Antibody Fv variants against a Marinobacter core-binding domain protein

The target is a core-binding (CB) domain-containing protein from Marinobacter.

Target sequence: MSKSPFLQSVRTEIRTKQYSYRTEKTYLYWVRQFILFNDKKHPEVMGNREIERFLNHLAVNRGVSPATQNQALCAIIFLYKNVLKREIENLHYKMSKTPRRILFATLLPPSY

Starting Fv, numbered sequentially along each chain: VH: QITLKESGPTLVKPTQTLTLTCTVSGFSLTKYAVHWIRQPPGKALEWLGVIHGSGPAEYNAAFMSRLTITKDNSKNQVVLTMNNMDPVDTATYYCARIDLSVSTFIYWGQGTLVTVSS VL: DIQMTQSPSSLSASVGDRVTITCKASQDIHGGLAWYQQKPGKAPKLLIYDASKRLTGVPDRFSGSGYGTDFTFTISSLQPEDIATYFCQQSDGLSFTFGQGTKLEIK

Predicted starting complex, target first:
């Protein structure tokens, strides 16, 4: 799924929002990893199950830091809210060194 | 209120092309994918394909040679076209939508029975 | 494609009985399984998603369990209004596939 028309649409939306090149690279990386983790399924046919499985995988199997997991979450929130025009609600997933949390779909992207 | 409704012919002759329309309400076709699913009498449901909010369609490999899904976002219509119909294609045809929170089909049309016979 | 094999194909039980229906996937579907109820002439109605989560408004007597390839749907105490066909559906693969259904009748 590299260079897919969908990933190009994500890039266009990031640039329309005038986010930094660093944010563009980070968001495209995590969106690609999310899609690949779910066997290249299109994000429009995925939902909370796929998002939670991916975030849990990052925390449990890959052992990423809380900051890294949050970066992935921000990219996924951007994908659904800004590209797919849908809000994500009631996510339940494991966080590094903290209990599961319910997140509302308002996270600021990294500025830089 | 989210609704989907299938419309089109109820009888089609073998070899003819079937065209069905799904008219949606309560959501935007630019934001949500719409799926086509059929059920032959007394048999399992079969997923046919999807048209994404962004525009591209994807098809079940078993049907992709004769299946086309298109849409008109301004008319809230999704169109299924299936060529070379055969009596085994007799089924109730549904359009349906996934909900993000459950990650599966929650909104279904009432369905329309299409009979393929001479 | 991921094949879903459901058993039994039909089942007859009395009001108050515990009913169990199983679904087996041809490969690991990671809990991406739903259970539907379908009454004659009607569209399917979602009952259970993510293998075990009950949709809001679905009675407590309906439950699901399983992960991987083997999944179970249970009605803890059968009611007269539960006469229907029940089927599973996987959403883990690139296409969606459905079990052939279990027709549930009351003695």
């Amino acid at each position: 799924m590299s260079k897919s028309p969908f990933l190009q649409s994500v890039r266009t939306e990031i640039r329309t929002k005038q986010y930094s090149y660093r944010t563009e690279k980070t968001y495209l990386y995590w969106v690609r990893q999310f899609i690949l983790f779910n066997d290249k399924k299109h994000p429009e046919v995925m939902g909370n199950r796929e998002i939670e499985r991916f975030l849990n995988h990052l925390a449990v199997n890959r052992g990423v830091s809380p900051a890294t997991q949050n970066q992935a979450l921000c990219a996924i929130i951007f994908l659904y809210k800004n590209v797919l025009k849908r809000e994500i609600e009631n996510l339940h997933y494991k966080m590094s060194k903290t209990p599961r949390r319910i997140l509302f779909a308002t996270l600021l992207p990294p500025s830089y | 209120q989210i609704t989907l409704k299938e419309s089109g012919p109820t009888l089609v002759k073998p070899t003819q092309t079937l065209t069905l329309t799904c008219t949606v309400s309560g959501f935007s076709l630019t934001k949500y994918a719409v799926h086509w699913i059929r059920q032959p009498p007394g048999k399992a449901l079969e997923w046919l394909g999807v048209i994404h909010g962004s525009g591209p369609a994807e098809y079940n490999a078993a049907f992709m040679s004769r299946l086309t899904i298109t849409k008109d976002n301004s008319k809230n219509q999704v169109v299924l076209t299936m060529n070379n119909m055969d009596p085994v294609d007799t089924a109730t045809y549904y359009c349906a939508r996934i909900d993000l929170s459950v990650s599966t089909f929650i909104y279904w049309g009432q369905g329309t029975l299409v009979t393929v016979s001479s | 494609d991921i094949q879903m094999t459901q058993s039994p194909s039909s089942l007859s039980a009395s009001v108050g009985d515990r009913v169990t229906i199983t679904c087996k996937a041809s490969q690991d579907i990671h809990g991406g399984l739903a259970w539907y109820q379908q009454k004659p002439g009607k569209a399917p109605k979602l009952l259970i998603y993510d293998a075990s989560k009950r949709l809001t408004g679905v009675p407590d007597r309906f439950s699901g369990s399983g992960y991987g390839t083997d999944f179970t749907f249970t009605i803890s105490s059968l009611q007269p209004e539960d006469i229907a066909t029940y089927f599973c559906q996987q959403s883990d693969g690139l296409s969606f596939t459905f079990g052939q259904g279990t027709k549930l009748e009351i003695k």

Every structure and binding outcome described here is a computational prediction, not a measurement.

Heavy K31→R, in CDR-H1, is expected to give a stronger binder than the starting design and becomes the baseline. The lysine only rests against target K85. The arginine keeps that contact and hydrogen-bonds to the K85 backbone, while its own backbone bonds to target R86, which probably anchors this target loop better. Heavy L100 also shifts its packing from target R86 to I88.

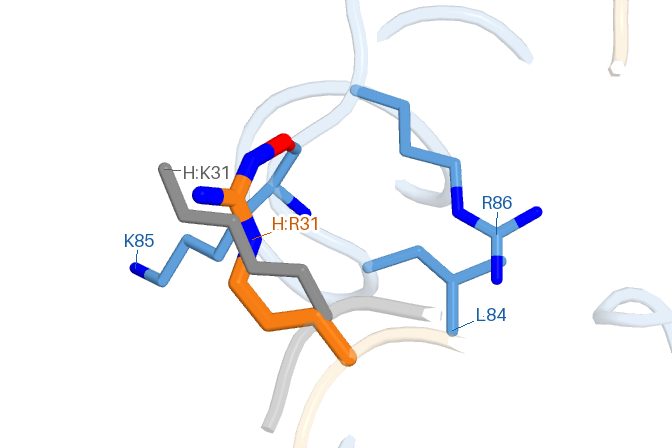
Heavy K31→R beside target L84, K85 and R86, with the old side chain gray, the new one orange and target residues blue. Dashes in these pictures mark polar contacts in a single prediction; the text follows the consensus of the predictions, so the two can differ.

With heavy H52→Y in CDR-H2, predicted binding is stronger, and the substitution is kept. In the baseline the histidine lies against target H42, whereas the tyrosine covers both H42 and E44, and heavy S54 gains a hydrogen bond to target E44. The larger ring seems to suit the breadth of this loop.

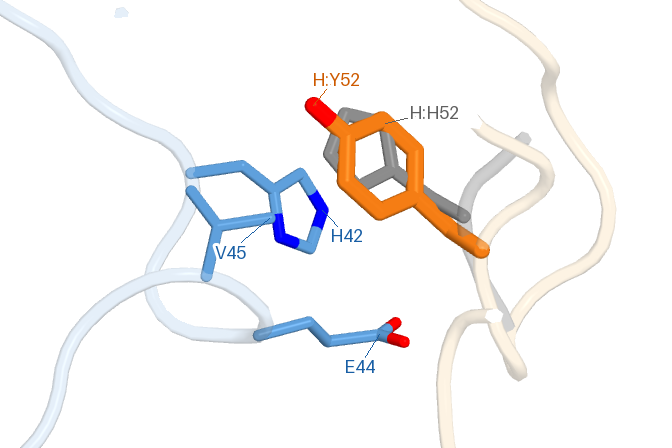
Heavy H52→Y with target H42, E44 and V45.

Light D92→R, in CDR-L3, is predicted to be advantageous and joins the baseline. The aspartate forms a salt bridge with target R49 but sits near another negative charge, target D39. Arginine gives up that bridge to lie against D39 and pair with it, so turning a repulsion into an attraction is the likely benefit.

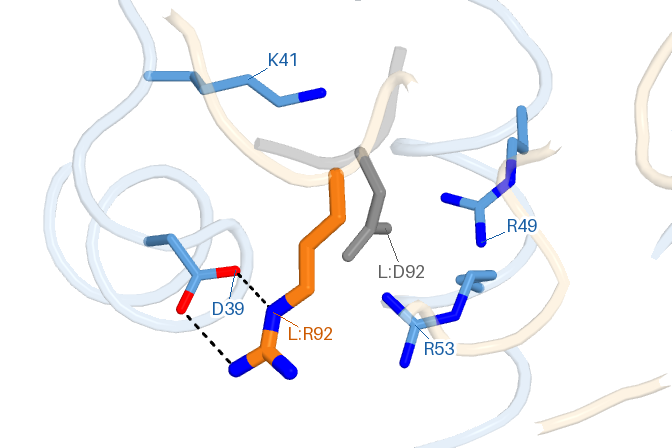
Light D92→R among target D39, K41, R49 and R53.

Heavy I106→L, in CDR-H3, is far inferior by the score and is not kept. The isoleucine has no consistent contact with the target, and the variant cannot be placed reliably, so the contacts do not explain the loss.

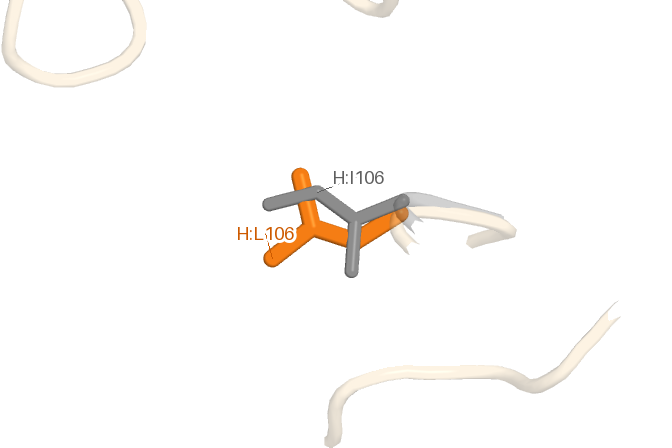
Heavy I106→L overlaid on the baseline pose, with no target residue near enough to show.

Heavy R31→Y is expected to give a much weaker binder, so arginine stays. No dependable binding arrangement emerges for this variant. The ring may be unable to reproduce the hydrogen bond that the long, flexible arginine makes to the backbone of target K85.

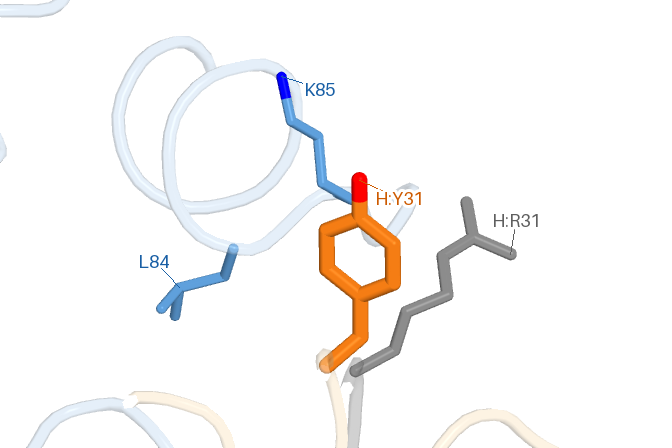
Heavy R31→Y overlaid on the baseline pose, near target L84 and K85.

Light S95→P, in CDR-L3, is superior by the score and is carried forward. Neither residue is in regular contact with the target. Elsewhere, heavy L100 regains a contact with target I88 that it had lost, and light L94 leaves target V45. Proline may help indirectly by stiffening the loop, though the contacts do not establish this.

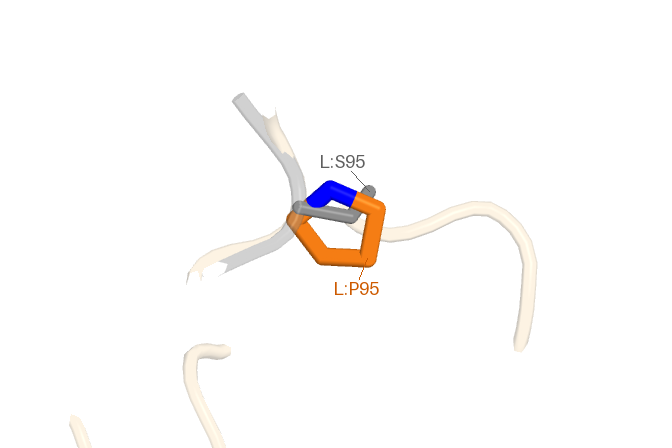
Light S95→P, with no target residue close enough to draw.

For heavy S103→G in CDR-H3, predicted binding is far weaker, and the baseline stands. The serine hydrogen-bonds to the backbone of target G47, N48 and R49, as well as to target E50. Glycine has no hydroxyl to offer this polar site at the start of a helix, which plausibly explains why the modelled complex becomes uncertain.

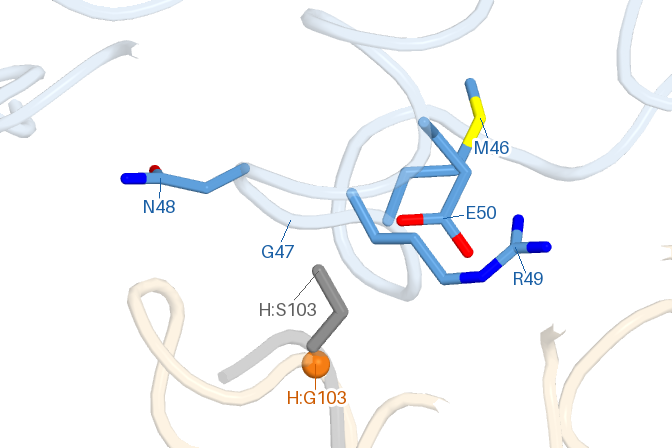
Heavy S103→G beside target M46, G47, N48, R49 and E50.

Heavy Y32→F in CDR-H1, together with light R92→Y, is predicted to be very damaging, and both are dropped. The phenylalanine leans on target R86 as the tyrosine does. Light Y92 retains a backbone hydrogen bond to target K41 but loses the packing and salt bridge with target D39. The missing charge pair is a reasonable suspect, although neither substitution is tested alone.

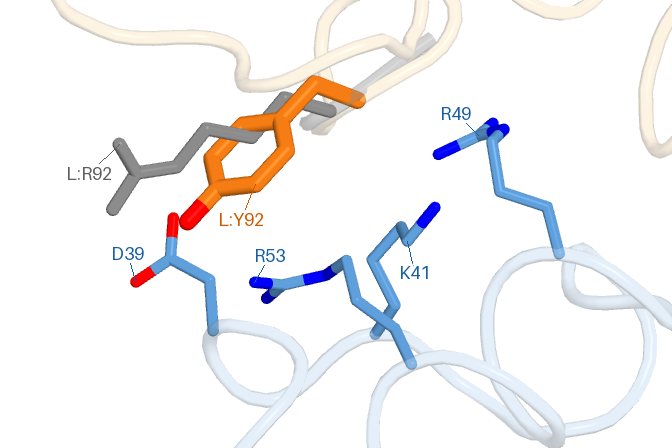
Light R92→Y with target D39, K41, R49 and R53.

Heavy S101→K, in CDR-H3, is predicted to be tolerated, with about the same result as the baseline, which keeps serine. The serine only grazes target N48, and the lysine brushes target N48 and N90. The position appears too peripheral for the extra length and charge to matter.

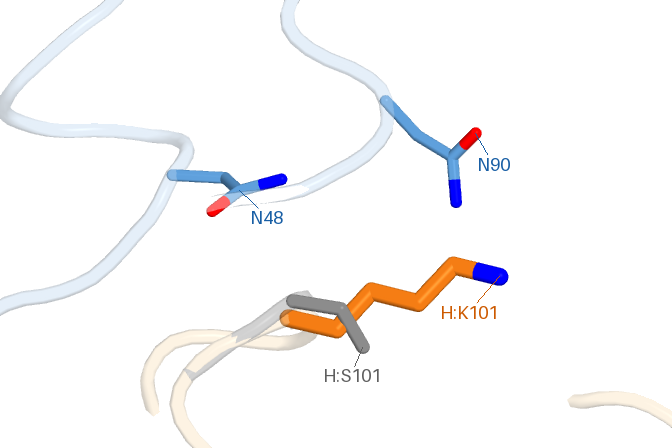
Heavy S101→K near target N48 and N90.

Light S91→D, in CDR-L3, makes predicted binding much weaker and is set aside. The backbone hydrogen bond to target K41 survives, and the aspartate adds a salt bridge with target R49, but it also comes close to target E50. Heavy L100 loses its packing with target I88, as does light H30 with target R53. Repulsion and disturbed packing probably outweigh the new bridge.

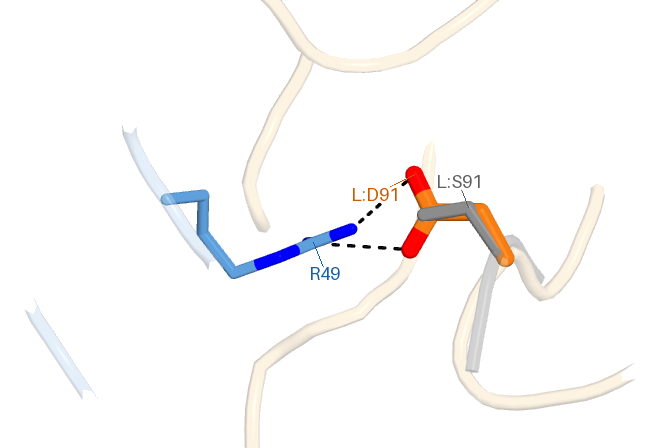
Light S91→D next to target R49.

The variant with heavy H35→W in CDR-H1 is expected to be a far weaker binder and is discarded. The histidine sits against target V45, while the tryptophan variant has no trustworthy placement. There may be too little room for the double ring.

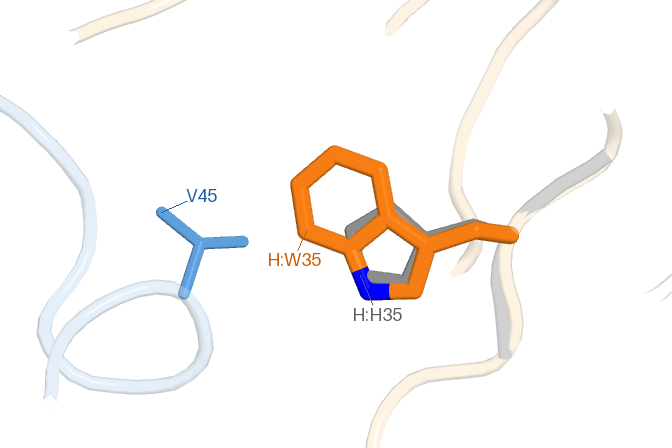
Heavy H35→W overlaid on the baseline pose, beside target V45.

Heavy L100→P, in CDR-H3, is predicted to be severely damaging, so leucine remains. It nestles against target G47, Y80 and I88 and shares a backbone-to-backbone hydrogen bond with target N48. The proline variant yields no reliable complex. Proline has less reach, lacks a backbone NH and restricts loop shape, any of which could be responsible.

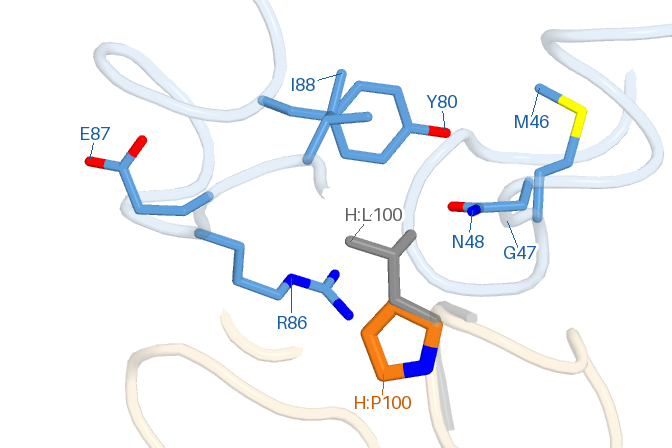
Heavy L100→P overlaid on the baseline pose, with target residues including G47, N48, Y80 and I88.

Combining heavy G53→D in CDR-H2 with light K53→L in CDR-L2 is greatly inferior by the score, and neither is retained. In the baseline, the glycine backbone hydrogen-bonds to target E44 and the lysine forms a salt bridge with target E52. The variant's placement is uncertain. An acid beside E44 and the loss of a partner for E52 could each hurt, and their effects cannot be separated.

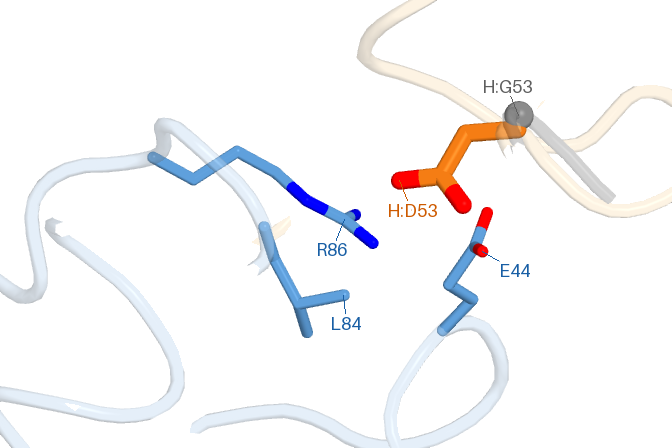
Heavy G53→D overlaid on the baseline pose, near target E44, L84 and R86.

Heavy G53→T paired with heavy I106→L gives stronger predicted binding, and both enter the baseline. The threonine preserves the backbone bond to target E44 and adds a side-chain hydrogen bond and packing there, while the leucine makes no lasting target contact. Light F96 now meets target V45, heavy S54 loses its bonds to target E44, and heavy S103 loses its bond to target G47. Since heavy I106→L alone fares badly on an earlier baseline, threonine is the more plausible contributor, but it is not tested separately and the two may depend on each other.

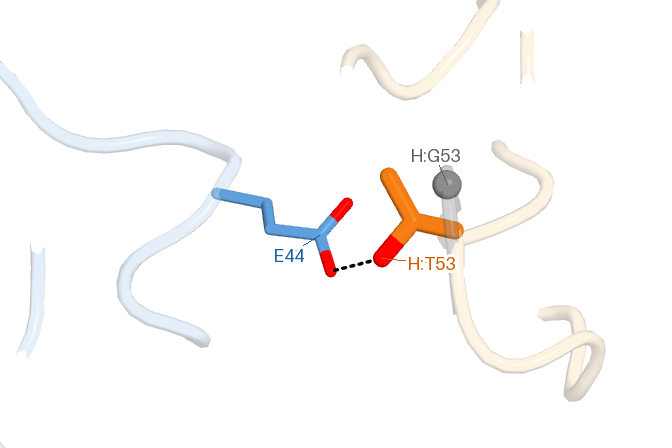
Heavy G53→T beside target E44.

Light H30→D, in CDR-L1, leaves predicted binding about the same and is not adopted. The histidine bonds through its backbone to target R49 and lies against target R53. The aspartate keeps the packing and forms salt bridges with both arginines, but the backbone bond is lost and light R92 ends up near the like-charged target R53. These changes may cancel out.

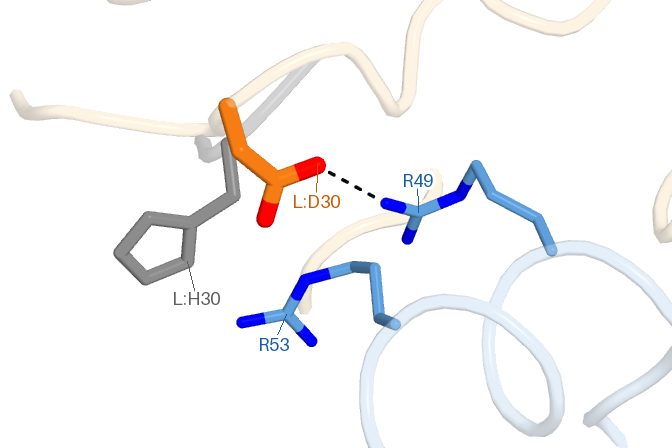
Light H30→D with target R49 and R53.

The best design overall carries heavy K31→R, H52→Y, G53→T and I106→L, with light D92→R and S95→P. It is expected to be a far stronger binder than the start, and its interface is modelled with confidence.

Final sequence: VH: QITLKESGPTLVKPTQTLTLTCTVSGFSLTRYAVHWIRQPPGKALEWLGVIYTSGPAEYNAAFMSRLTITKDNSKNQVVLTMNNMDPVDTATYYCARIDLSVSTFLYWGQGTLVTVSS VL: DIQMTQSPSSLSASVGDRVTITCKASQDIHGGLAWYQQKPGKAPKLLIYDASKRLTGVPDRFSGSGYGTDFTFTISSLQPEDIATYFCQQSRGLPFTFGQGTKLEIK

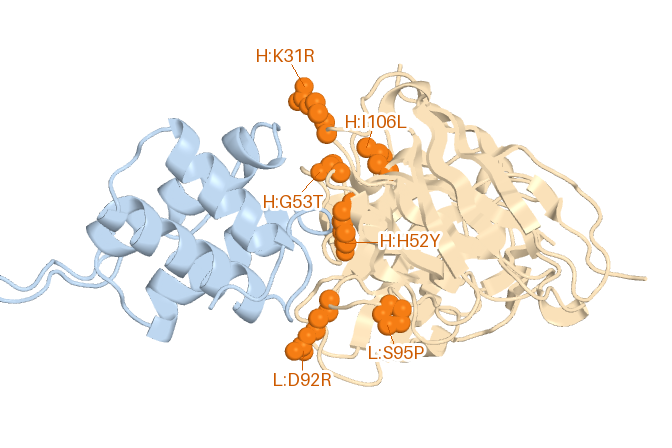
The whole final complex, with the target pale blue, the binder pale orange and side chains that differ from the start as orange spheres.

Against this target, the predictions favor a CDR-H3 with leucine at heavy 100 against target Y80 and I88, and a small hydroxyl side chain at heavy 103 for target N48 to E50. They favor arginine at heavy 31 for the target K85 backbone, and at light 92 opposite target D39. The target loop from H42 to V45 is best served by tyrosine at heavy 52, a modest ring at heavy 35 and probably threonine at heavy 53, which is seen only alongside heavy L106. Proline at light 95 is preferred despite having no steady contact of its own. The predictions argue against acids close to target D39 or E50, tyrosine at heavy 31, tryptophan at heavy 35, proline at heavy 100 and glycine at heavy 103. Because acidic and basic target residues lie close together here, an added salt bridge may bring no predicted gain when like charges are also drawn together.